Mutating a minibinder against an alpha/beta hydrolase

The target is an alpha/beta hydrolase family protein from Oscillospiraceae. Its binding site combines the start of the chain with several loops and helical segments, offering both hydrophobic and polar groups.

Target sequence: MKWSIRELLNPVVTRSMLYGSDPFDTEYVLKRVDEIDVMSGKKIQAVWLGEWGKKIAHYAELRDQNEAKENRISARAYAKMVAQCWYACYMVNIQDLEQKVSIYNNLAESYRKYTELCDNKIEYVEIDTAFGKLPAYIHYPDDGSKESYPIAITYSGIGSCKEELDMLAMPLNERGVAVITPDMPGTGGAVIWNNVKCGGDELEAAFDGIYKFIDSRSELDSTRIANFGLCMGGGYAIRATAKNPAVKCCVALFPLMICYCKLDSVPIWMKKGKWTSYQTNDDYMETMNVLSEGTLSSDFFLVHSDYDNWMTHEANDILYSKATGYKERLEVTERPAYVSEETIMHAMPVGEQFHWVKHITADFIAQRLTGETK

Starting binder, 64 residues in four helices: MTNQEEAIAYLKKNPGEVEDWLDFLVSFEVATKETKDFSKRLLEEFEGEEYEKVKKIIDEFLLN

Folding the sequences together gives this model.
Amino acid sequence: MKWSIRELLNPVVTRSMLYGSDPFDTEYVLKRVDEIDVMSGKKIQAVWLGEWGKKIAHYAELRDQNEAKENRISARAYAKMVAQCWYACYMVNIQDLEQKVSIYNNLAESYRKYTELCDNKIEYVEIDTAFGKLPAYIHYPDDGSKESYPIAITYSGIGSCKEELDMLAMPLNERGVAVITPDMPGTGGAVIWNNVKCGGDELEAAFDGIYKFIDSRSELDSTRIANFGLCMGGGYAIRATAKNPAVKCCVALFPLMICYCKLDSVPIWMKKGKWTSYQTNDDYMETMNVLSEGTLSSDFFLVHSDYDNWMTHEANDILYSKATGYKERLEVTERPAYVSEETIMHAMPVGEQFHWVKHITADFIAQRLTGETK
Amino acid sequence: MTNQEEAIAYLKKNPGEVEDWLDFLVSFEVATKETKDFSKRLLEEFEGEEYEKVKKIIDEFLLN
Repeated sequence: MKWSIRELLNPVVTRSMLYGSDPFDTEYVLKRVDEIDVMSGKKIQAVWLGEWGKKIAHYAELRDQNEAKENRISARAYAKMVAQCWYACYMVNIQDLEQKVSIYNNLAESYRKYTELCDNKIEYVEIDTAFGKLPAYIHYPDDGSKESYPIAITYSGIGSCKEELDMLAMPLNERGVAVITPDMPGTGGAVIWNNVKCGGDELEAAFDGIYKFIDSRSELDSTRIANFGLCMGGGYAIRATAKNPAVKCCVALFPLMICYCKLDSVPIWMKKGKWTSYQTNDDYMETMNVLSEGTLSSDFFLVHSDYDNWMTHEANDILYSKATGYKERLEVTERPAYVSEETIMHAMPVGEQFHWVKHITADFIAQRLTGETK
Repeated sequence: MTNQEEAIAYLKKNPGEVEDWLDFLVSFEVATKETKDFSKRLLEEFEGEEYEKVKKIIDEFLLN
């Protein structure tokens, strides 16, 4: 049978579990979706959102009860589960813009609550750009009181937000690196709260704004910067690094640089913008082409797959050839269970492969920013 | 009846939901080729004015 409901949801499920959604809750929700007797997209989506809503209510009650009892570790765990459930809701394509905005606001609020319960300092900031403010977090590896921290800037993929970047921040924090997790133009609070849409000028202003912000913070060491991103954010990391030769290293996880993608392989929703939770009337493919004429002089780590149809093996070869400094490359060949030879998508190794990819990439950064590994 | 044929039967009775259904399918990106094949199969169920309306939605969605 083609198109089981589970197969249609695989990318959302994989991303949600990568962020840390509970696998038993996820299976419970999928079971309820499987029980739908009418193949209606609206009904499937409503069941998905409704069942996650029940989980959200349950974990929010547990969070509040444990916070009131001063059971901080339990309250923190449930606060994160609330945010993870909202993230599962957020990742489903929602045609109702008001509902999408409401879901994001709940994700952002629940994540903010979680950050207040963390042992390490996670500071909310808004980064000034020429086009408006980018909501962001600074994740410190400790209480934020040291005089100087090395800093990694992280970048999310299409249709995501700064809250997803927690998964990249935590391994780096464990290695003594502070992390900025921004909503780039067209994502999360940048577009939803501050109306900063994605476009060429907006992206350039975003990179400049983030670097200027780091320079303005005495505890953030602008001589020890790394860029680190996945998918579209992998392309942003490369571009941000090419723009600033002082950056120590760049890590691109399964990068999507649209200028290297075959246009007939790119899904239609990328061009329309309405699916990605950001709104742009610009052809941002033009803004992503900058590196096609330039080079990357920093230390560089490229992680990609041999089964990605958008960023083909040849496209990654071209990208890798533009790195002129020290460079490393890892090609992942183990296919996730949802990937077949007939799959025509950005098939990313974000499942079980991420368990080890996250550590080797965090080690690469920490070695260059601190001279140590832990 | 397959899950694909069940969706087609539903959309035949609810043609105003075609765009929302395609957005739902494509949002997960697993099935770009299968989305095109599904759209072709779906069009076989419509005639006359409804065919033209659904075809316009699909053509604009597929961006050819």

All structures and binding effects described here are computed, not measured. Each variant is made from the template, the best design so far, and compared with it. Mutations are always in the binder.

Q: In binder helix 3, Lys33 rests on target Ile344 and Glu34 grazes target Trp3. Would Lys33 to Met with Glu34 to Ala be predicted to mature affinity?

A: No, predicted affinity stays flat, and the template is unchanged. Met33 finds no steady partner while Ala34 meets target Met1, so loss and gain may cancel.

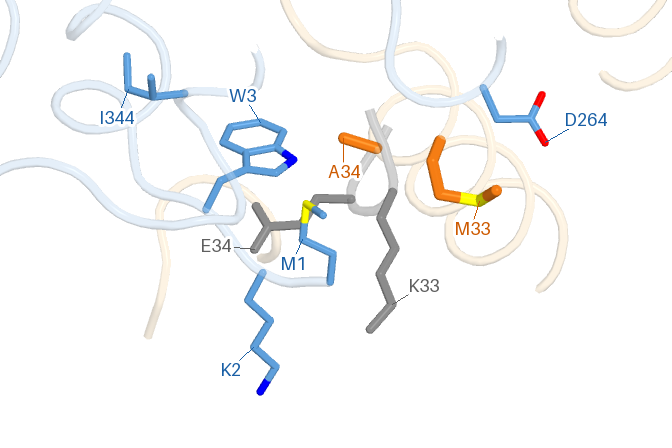
Lys33 to Met and Glu34 to Ala near target Met1, Trp3 and Ile344, with old side chains gray, new ones orange and target residues blue. Each close-up shows one of several predicted models, with close polar atoms joined by dashes; the text follows the consensus of the predictions, so the two can differ.

Q: Binder Asn3, in helix 1, touches target Met39, and Phe24, in helix 2, lies against target Gly41 and Ile44. Would Asn3 to Phe with Phe24 to Trp strengthen the modelled grip?

A: Yes, predicted binding strengthens, and this becomes the template. Phe3 spreads across target Trp3, Ser4, Ile5, Leu8 and Met39. Trp24 keeps the old contacts and hydrogen-bonds to the backbone of target Gly41. Either the added hydrophobic burial or the indole's bond could explain the gain.

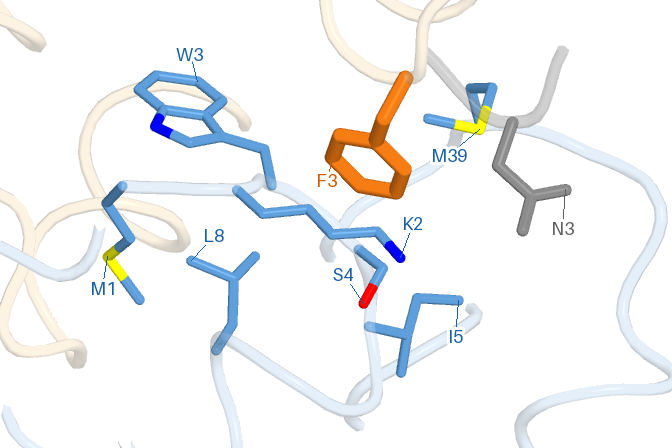
Asn3 to Phe near target Trp3, Ile5, Leu8 and Met39.

Q: Binder loop residue Ala31 sits against target Ser265 and Ile344, while Leu62, in helix 4, brushes target Ile268. If the binder carried Ala31 to Gly and Leu62 to Arg, would predicted binding get stronger?

A: No, it is predicted to weaken, so the template stays. Gly31, lacking the methyl group, makes only faint contact, and Arg62 brings a positive charge near target Lys272. Looser packing and repulsion may both contribute.

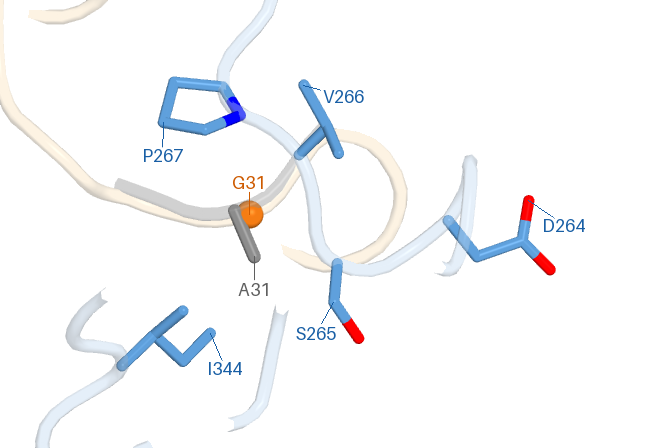
Ala31 to Gly near target Ser265 and Ile344.

Q: Binder Phe3 covers its hydrophobic patch, loop residue Phe28 touches target Leu8 and Leu9, and Glu34 hydrogen-bonds to target Met1 and Trp3. Would Phe3 to Met, Phe28 to Leu and Glu34 to Gln be expected to mature affinity?

A: No, they erode predicted affinity and are not kept. Met3 loses target Ile5 and Leu8, Leu28 loses target Leu9, and Gln34 gives up both hydrogen bonds while touching target Met1 and Ile344. Any of these losses could matter.

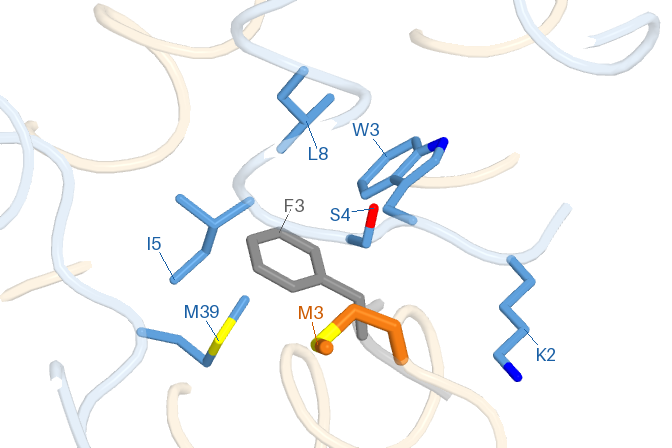
Phe3 to Met near target Trp3, Ile5, Leu8 and Met39.

Q: Binder Glu17, in helix 2, grazes target Ser40, while Phe28 touches target Leu8 and Leu9 and bonds through its backbone to target Trp269. Would Glu17 to His with Phe28 to Gln tighten the predicted grip?

A: Yes, modelled binding strengthens greatly, giving a new template. His17 remains peripheral, and Gln28 keeps the backbone bond but leaves both leucines. These local contacts do not explain the gain. The binder may settle differently, since its Ala7 and Leu11 now reach target Met39 and its Asp20 bonds to target Ser40.

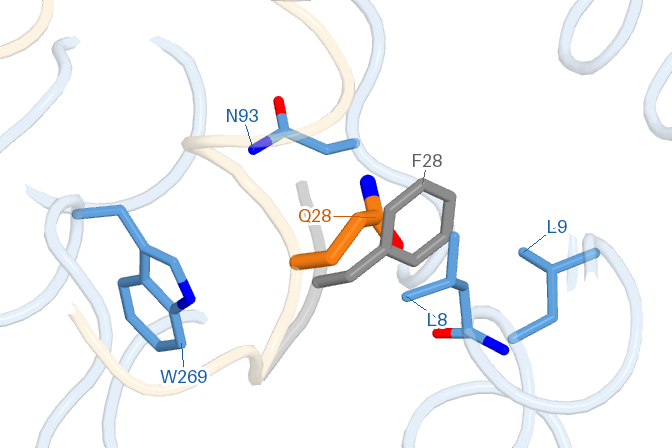
Phe28 to Gln near target Leu8, Leu9, Asn93 and Trp269.

Q: Binder Asp23, in helix 2, hydrogen-bonds to target Gln95, and the terminal Asn64 lightly touches target Lys272. With Asp23 to Thr and Asn64 to Glu, would computed binding get stronger?

A: No, it is predicted to stay about the same, and the template stands. Thr23 only grazes target Gln95, while the backbone of Glu64 bonds to target Lys272, perhaps an even trade.

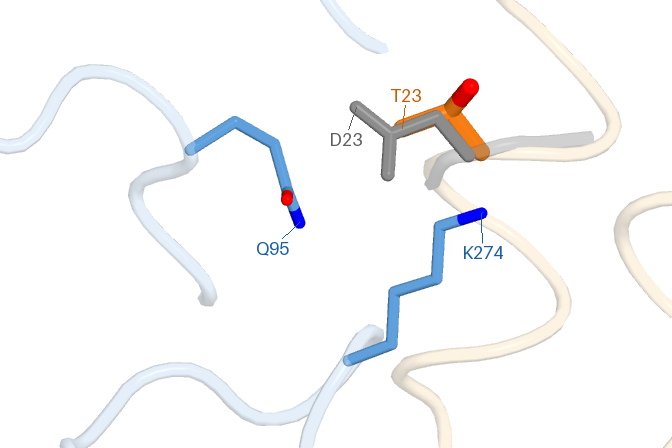
Asp23 to Thr near target Gln95 and Lys274.

Q: Binder Asp20, in helix 2, hydrogen-bonds to target Ser40, Gln95 and the backbone of Gly41 and Lys42, while Asn64 brushes target Lys272. Would Asp20 to His with Asn64 to Gln count as affinity-maturing in the model?

A: No, predicted affinity falls sharply, and the template stays. The variant cannot be placed reliably on the target, so its contacts are unknown. Position 64 tolerates Glu, making the loss of Asp20 the likelier cause: a carboxylate suits the exposed backbone amides at the start of a target helix.

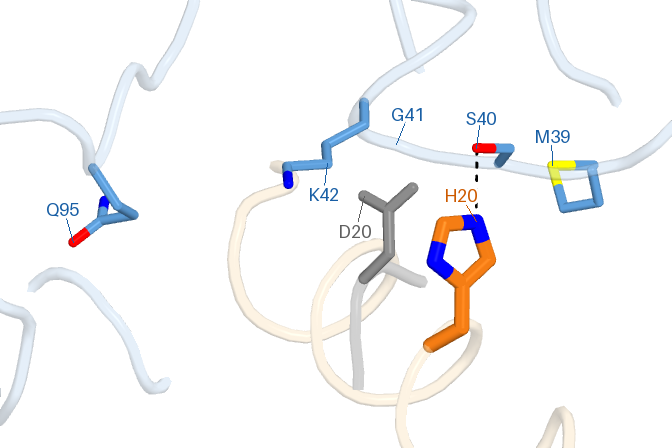
Asp20 to His, shown with target Ser40, Gly41, Lys42 and Gln95.

Q: Binder Trp21, in helix 2, lies against target Met39 and Ser40, and Ala31 touches target Ser265. Would Trp21 to Phe with Ala31 to Ser strengthen the computed grip?

A: No, the predicted grip weakens, and neither is kept. Ser31 still touches target Ser265, but Phe21 holds only target Met39. The smaller ring may fill the space less well, and two hydrogen bonds elsewhere also disappear.

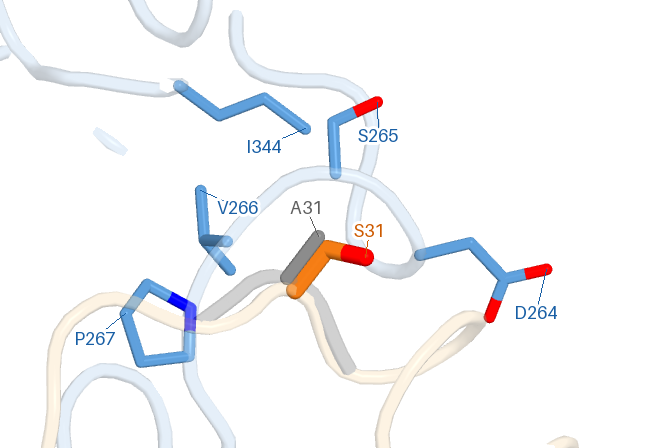
Ala31 to Ser near target Asp264, Ser265 and Ile344.

Q: Binder His17 skims target Met39 and Ser40, Ser27 in helix 2 bonds to target Asn93 and Trp269, and Leu62 rests on target Ile268. If the binder carried His17 to Asp, Ser27 to Asn and Leu62 to Val, would modelled binding get stronger?

A: Yes, it is predicted to get stronger, and all three enter the template. Asp17 stays peripheral and Val62 keeps target Ile268. Asn27 nestles against target Asn93 and Trp269 and hydrogen-bonds to Gln95, which loses its bonds to binder Asp20 and Asp23. The amide's longer reach plausibly helps, though its effect is not isolated.

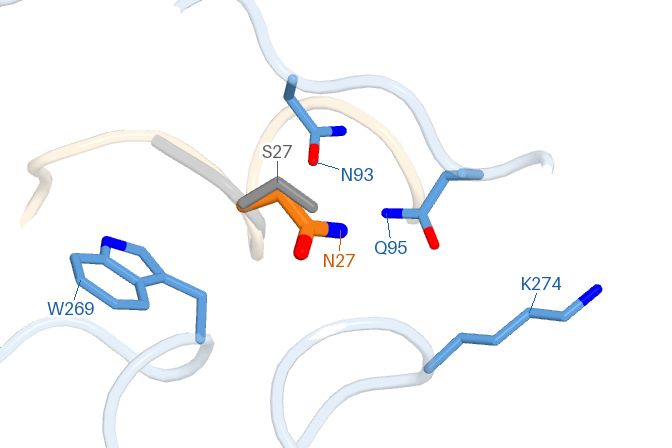
Ser27 to Asn near target Asn93, Gln95 and Trp269.

Q: Binder Asp20 bonds to target Ser40, Gly41 and Lys42, and Lys33 pairs backbone to backbone with target Asp264. Would Asp20 to Ser with Lys33 to Asn be predicted to mature affinity?

A: No, computed affinity erodes severely, so the template holds. Asn33 preserves the old contacts, whereas Ser20 loses the hydrogen bonds and merely grazes target Lys42. Short, neutral serine probably cannot replace the carboxylate.

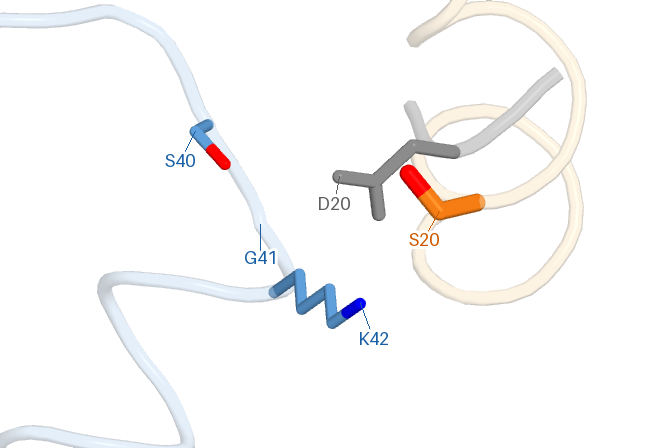
Asp20 to Ser near target Ser40, Gly41 and Lys42.

Q: Binder Ala7, in helix 1, touches target Met39, and Asn27 meets target Asn93, Gln95 and Trp269. Binder Thr32, in helix 3, rests on target Ile268 and bonds to Asp264, Val266 and Lys271. Would Ala7 to Leu, Asn27 to Ser and Thr32 to Gly strengthen the modelled grip?

A: No, the predicted grip is far weaker, and the template stays. Leu7 and Ser27 keep the same partners. Gly32 retains only the backbone pairing with target Asp264 and Val266. Losing threonine's hydroxyl and methyl groups probably hurts, and glycine may also loosen the helix.

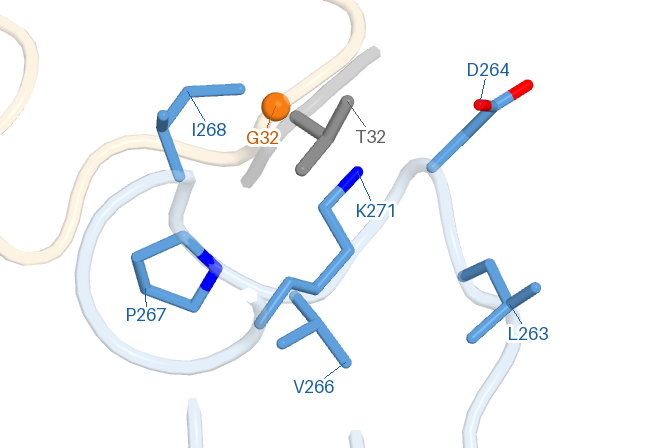
Thr32 to Gly near target Asp264, Val266, Ile268 and Lys271.

Q: Binder Val26, in helix 2, touches target Ile268 and pairs with the backbone of target Trp269, while Phe38, in helix 3, meets target Trp3. With Val26 to Leu and Phe38 to Val, would predicted binding get stronger?

A: No, it is expected to weaken greatly, and both are dropped. Leu26 keeps target Ile268 but loses the backbone bond, and Val38 touches target Met1 instead of Trp3. Both remain hydrophobic, suggesting that shape matters.

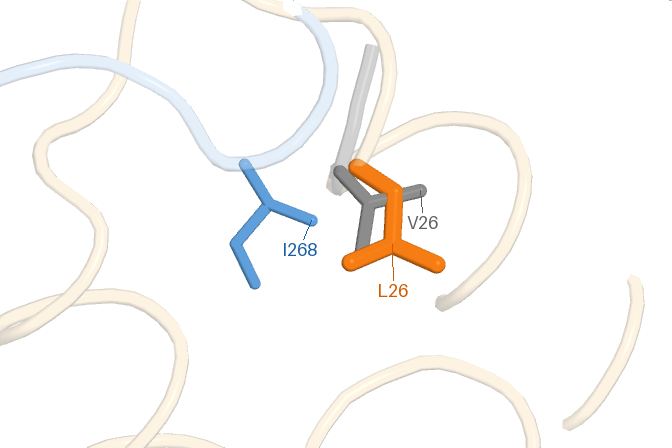
Val26 to Leu beside target Ile268.

Q: Binder Trp21 touches target Leu8 and Met39, Lys33 pairs with target Asp264, and Tyr51, in helix 4, has no lasting target contact. Would Trp21 to Phe, Lys33 to Ile and Tyr51 to Arg be expected to mature affinity?

A: No, they erode predicted affinity, leaving the template in place. Ile33 keeps the pairing and Arg51 finds no steady partner. Phe21 loses target Leu8, again suggesting that the larger ring fits better.

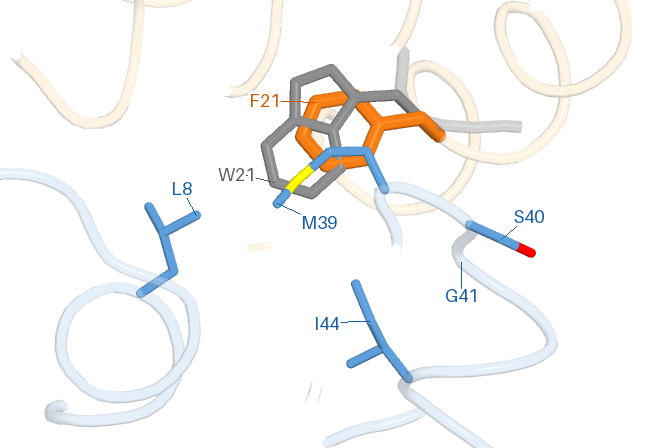
Trp21 to Phe near target Leu8, Met39 and Ile44.

Q: Binder Leu25, in helix 2, touches target Trp3 and Leu8, loop residue Glu29 touches target Pro11 and Trp269, and Phe38 meets target Trp3. Would Leu25 to Ile, Glu29 to Leu and Phe38 to Leu tighten the computed grip?

A: No, the predicted grip weakens sharply, and none is kept. Ile25 and Leu38 both lose target Trp3, while Leu29 leaves its old partners for target Trp3 and Leu8. Disturbed packing around that tryptophan is a likely cause.

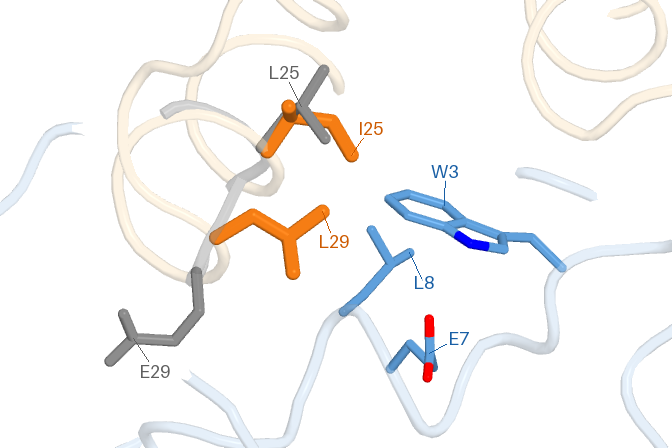
Glu29 to Leu and Leu25 to Ile near target Trp3, Glu7 and Leu8, with the old binder laid onto the new pose.

Q: Binder Phe3 covers target Trp3, Ser4, Ile5 and Met39, and Trp21 spans target Leu8 and Met39. If the binder carried Phe3 to Val and Trp21 to Phe, would modelled binding get stronger?

A: No, it is predicted to be much weaker, so the template remains. Val3 loses target Ile5 and Met39, and Phe21 loses target Leu8. The other Phe21 variants fall less, suggesting that shrinking position 3 adds its own cost.

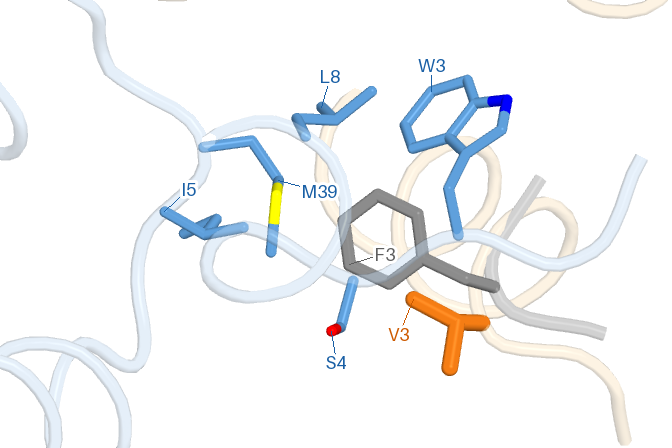
Phe3 to Val near target Trp3, Ser4, Ile5 and Met39.

Q: Binder Asp23 rests on target Gln95, and Val26 engages target Ile268 and Trp269. Would Asp23 to Phe with Val26 to Ser count as affinity-maturing in the model?

A: No, predicted affinity drops steeply, and the template is unchanged. Phe23 keeps target Gln95 and adds Trp275, but Ser26 only skims its former partners. The lost valine packing and backbone bond may outweigh the added aromatic contact.

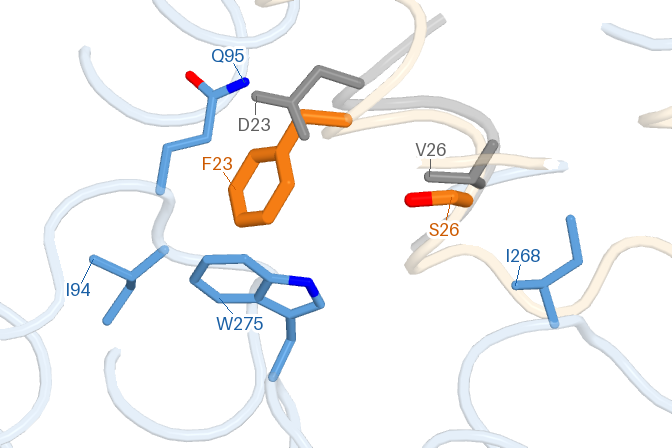
Val26 to Ser and Asp23 to Phe near target Gln95, Ile268 and Trp275.

Q: In binder helix 1, Tyr10 covers target Val38 and Met39, and Leu11 also touches that methionine. Would Tyr10 to Leu with Leu11 to Val strengthen the modelled grip?

A: No, the predicted grip is far weaker, and neither is kept. Leu10 loses target Val38, and Val11 makes no steady contact. The smaller side chains probably cover this target loop too thinly.

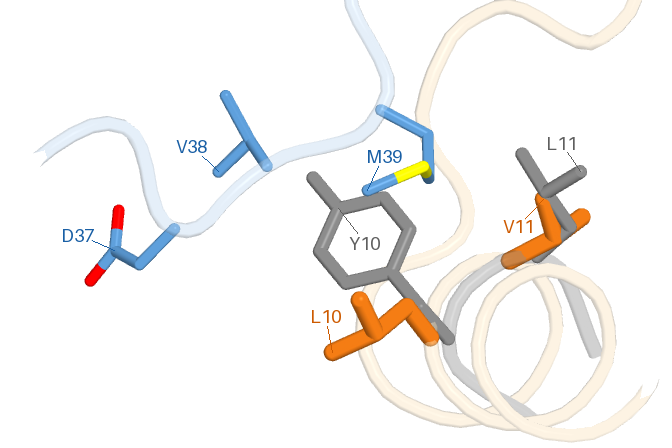
Tyr10 to Leu and Leu11 to Val near target Asp37, Val38 and Met39.

The best design carries Asn3 to Phe, Glu17 to Asp, Phe24 to Trp, Ser27 to Asn, Phe28 to Gln and Leu62 to Val. It is predicted to bind far better than the start, with a confidently modelled interface.

Final sequence: MTFQEEAIAYLKKNPGDVEDWLDWLVNQEVATKETKDFSKRLLEEFEGEEYEKVKKIIDEFVLN

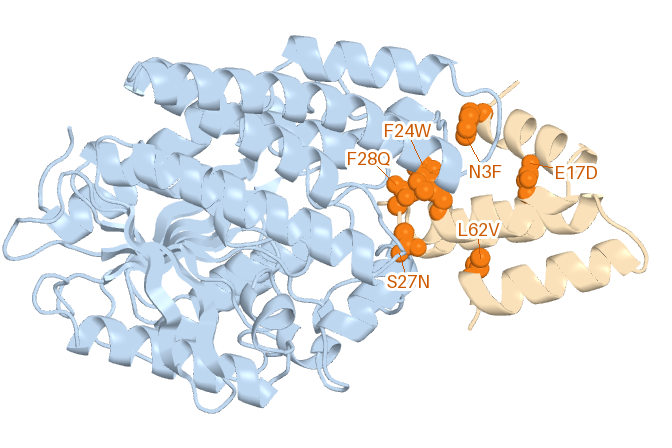
The final complex, with the target pale blue, the binder pale orange and side chains that differ from the start as orange spheres.

Because the mutations come in groups, preferences at single positions are inferences. Against target Trp3, Leu8, Val38, Met39 and Ile44, the predictions favor large hydrophobic binder residues: aromatic Phe3, Tyr10, Trp21, Trp24 and Phe38, supported by Leu11 and Leu25. They also favor a carboxylate at binder position 20 for target Ser40 through Lys42, an amide at 27 for target Asn93 and Gln95, and beta-branched Val26 and Thr32 beside target Ile268. Binder position 28 does not appear to need a ring.

The predictions disfavor shrinking the hydrophobic anchors, replacing binder Asp20 or Val26, putting glycine at binder position 31 or 32, and bringing positive charge near target Lys272.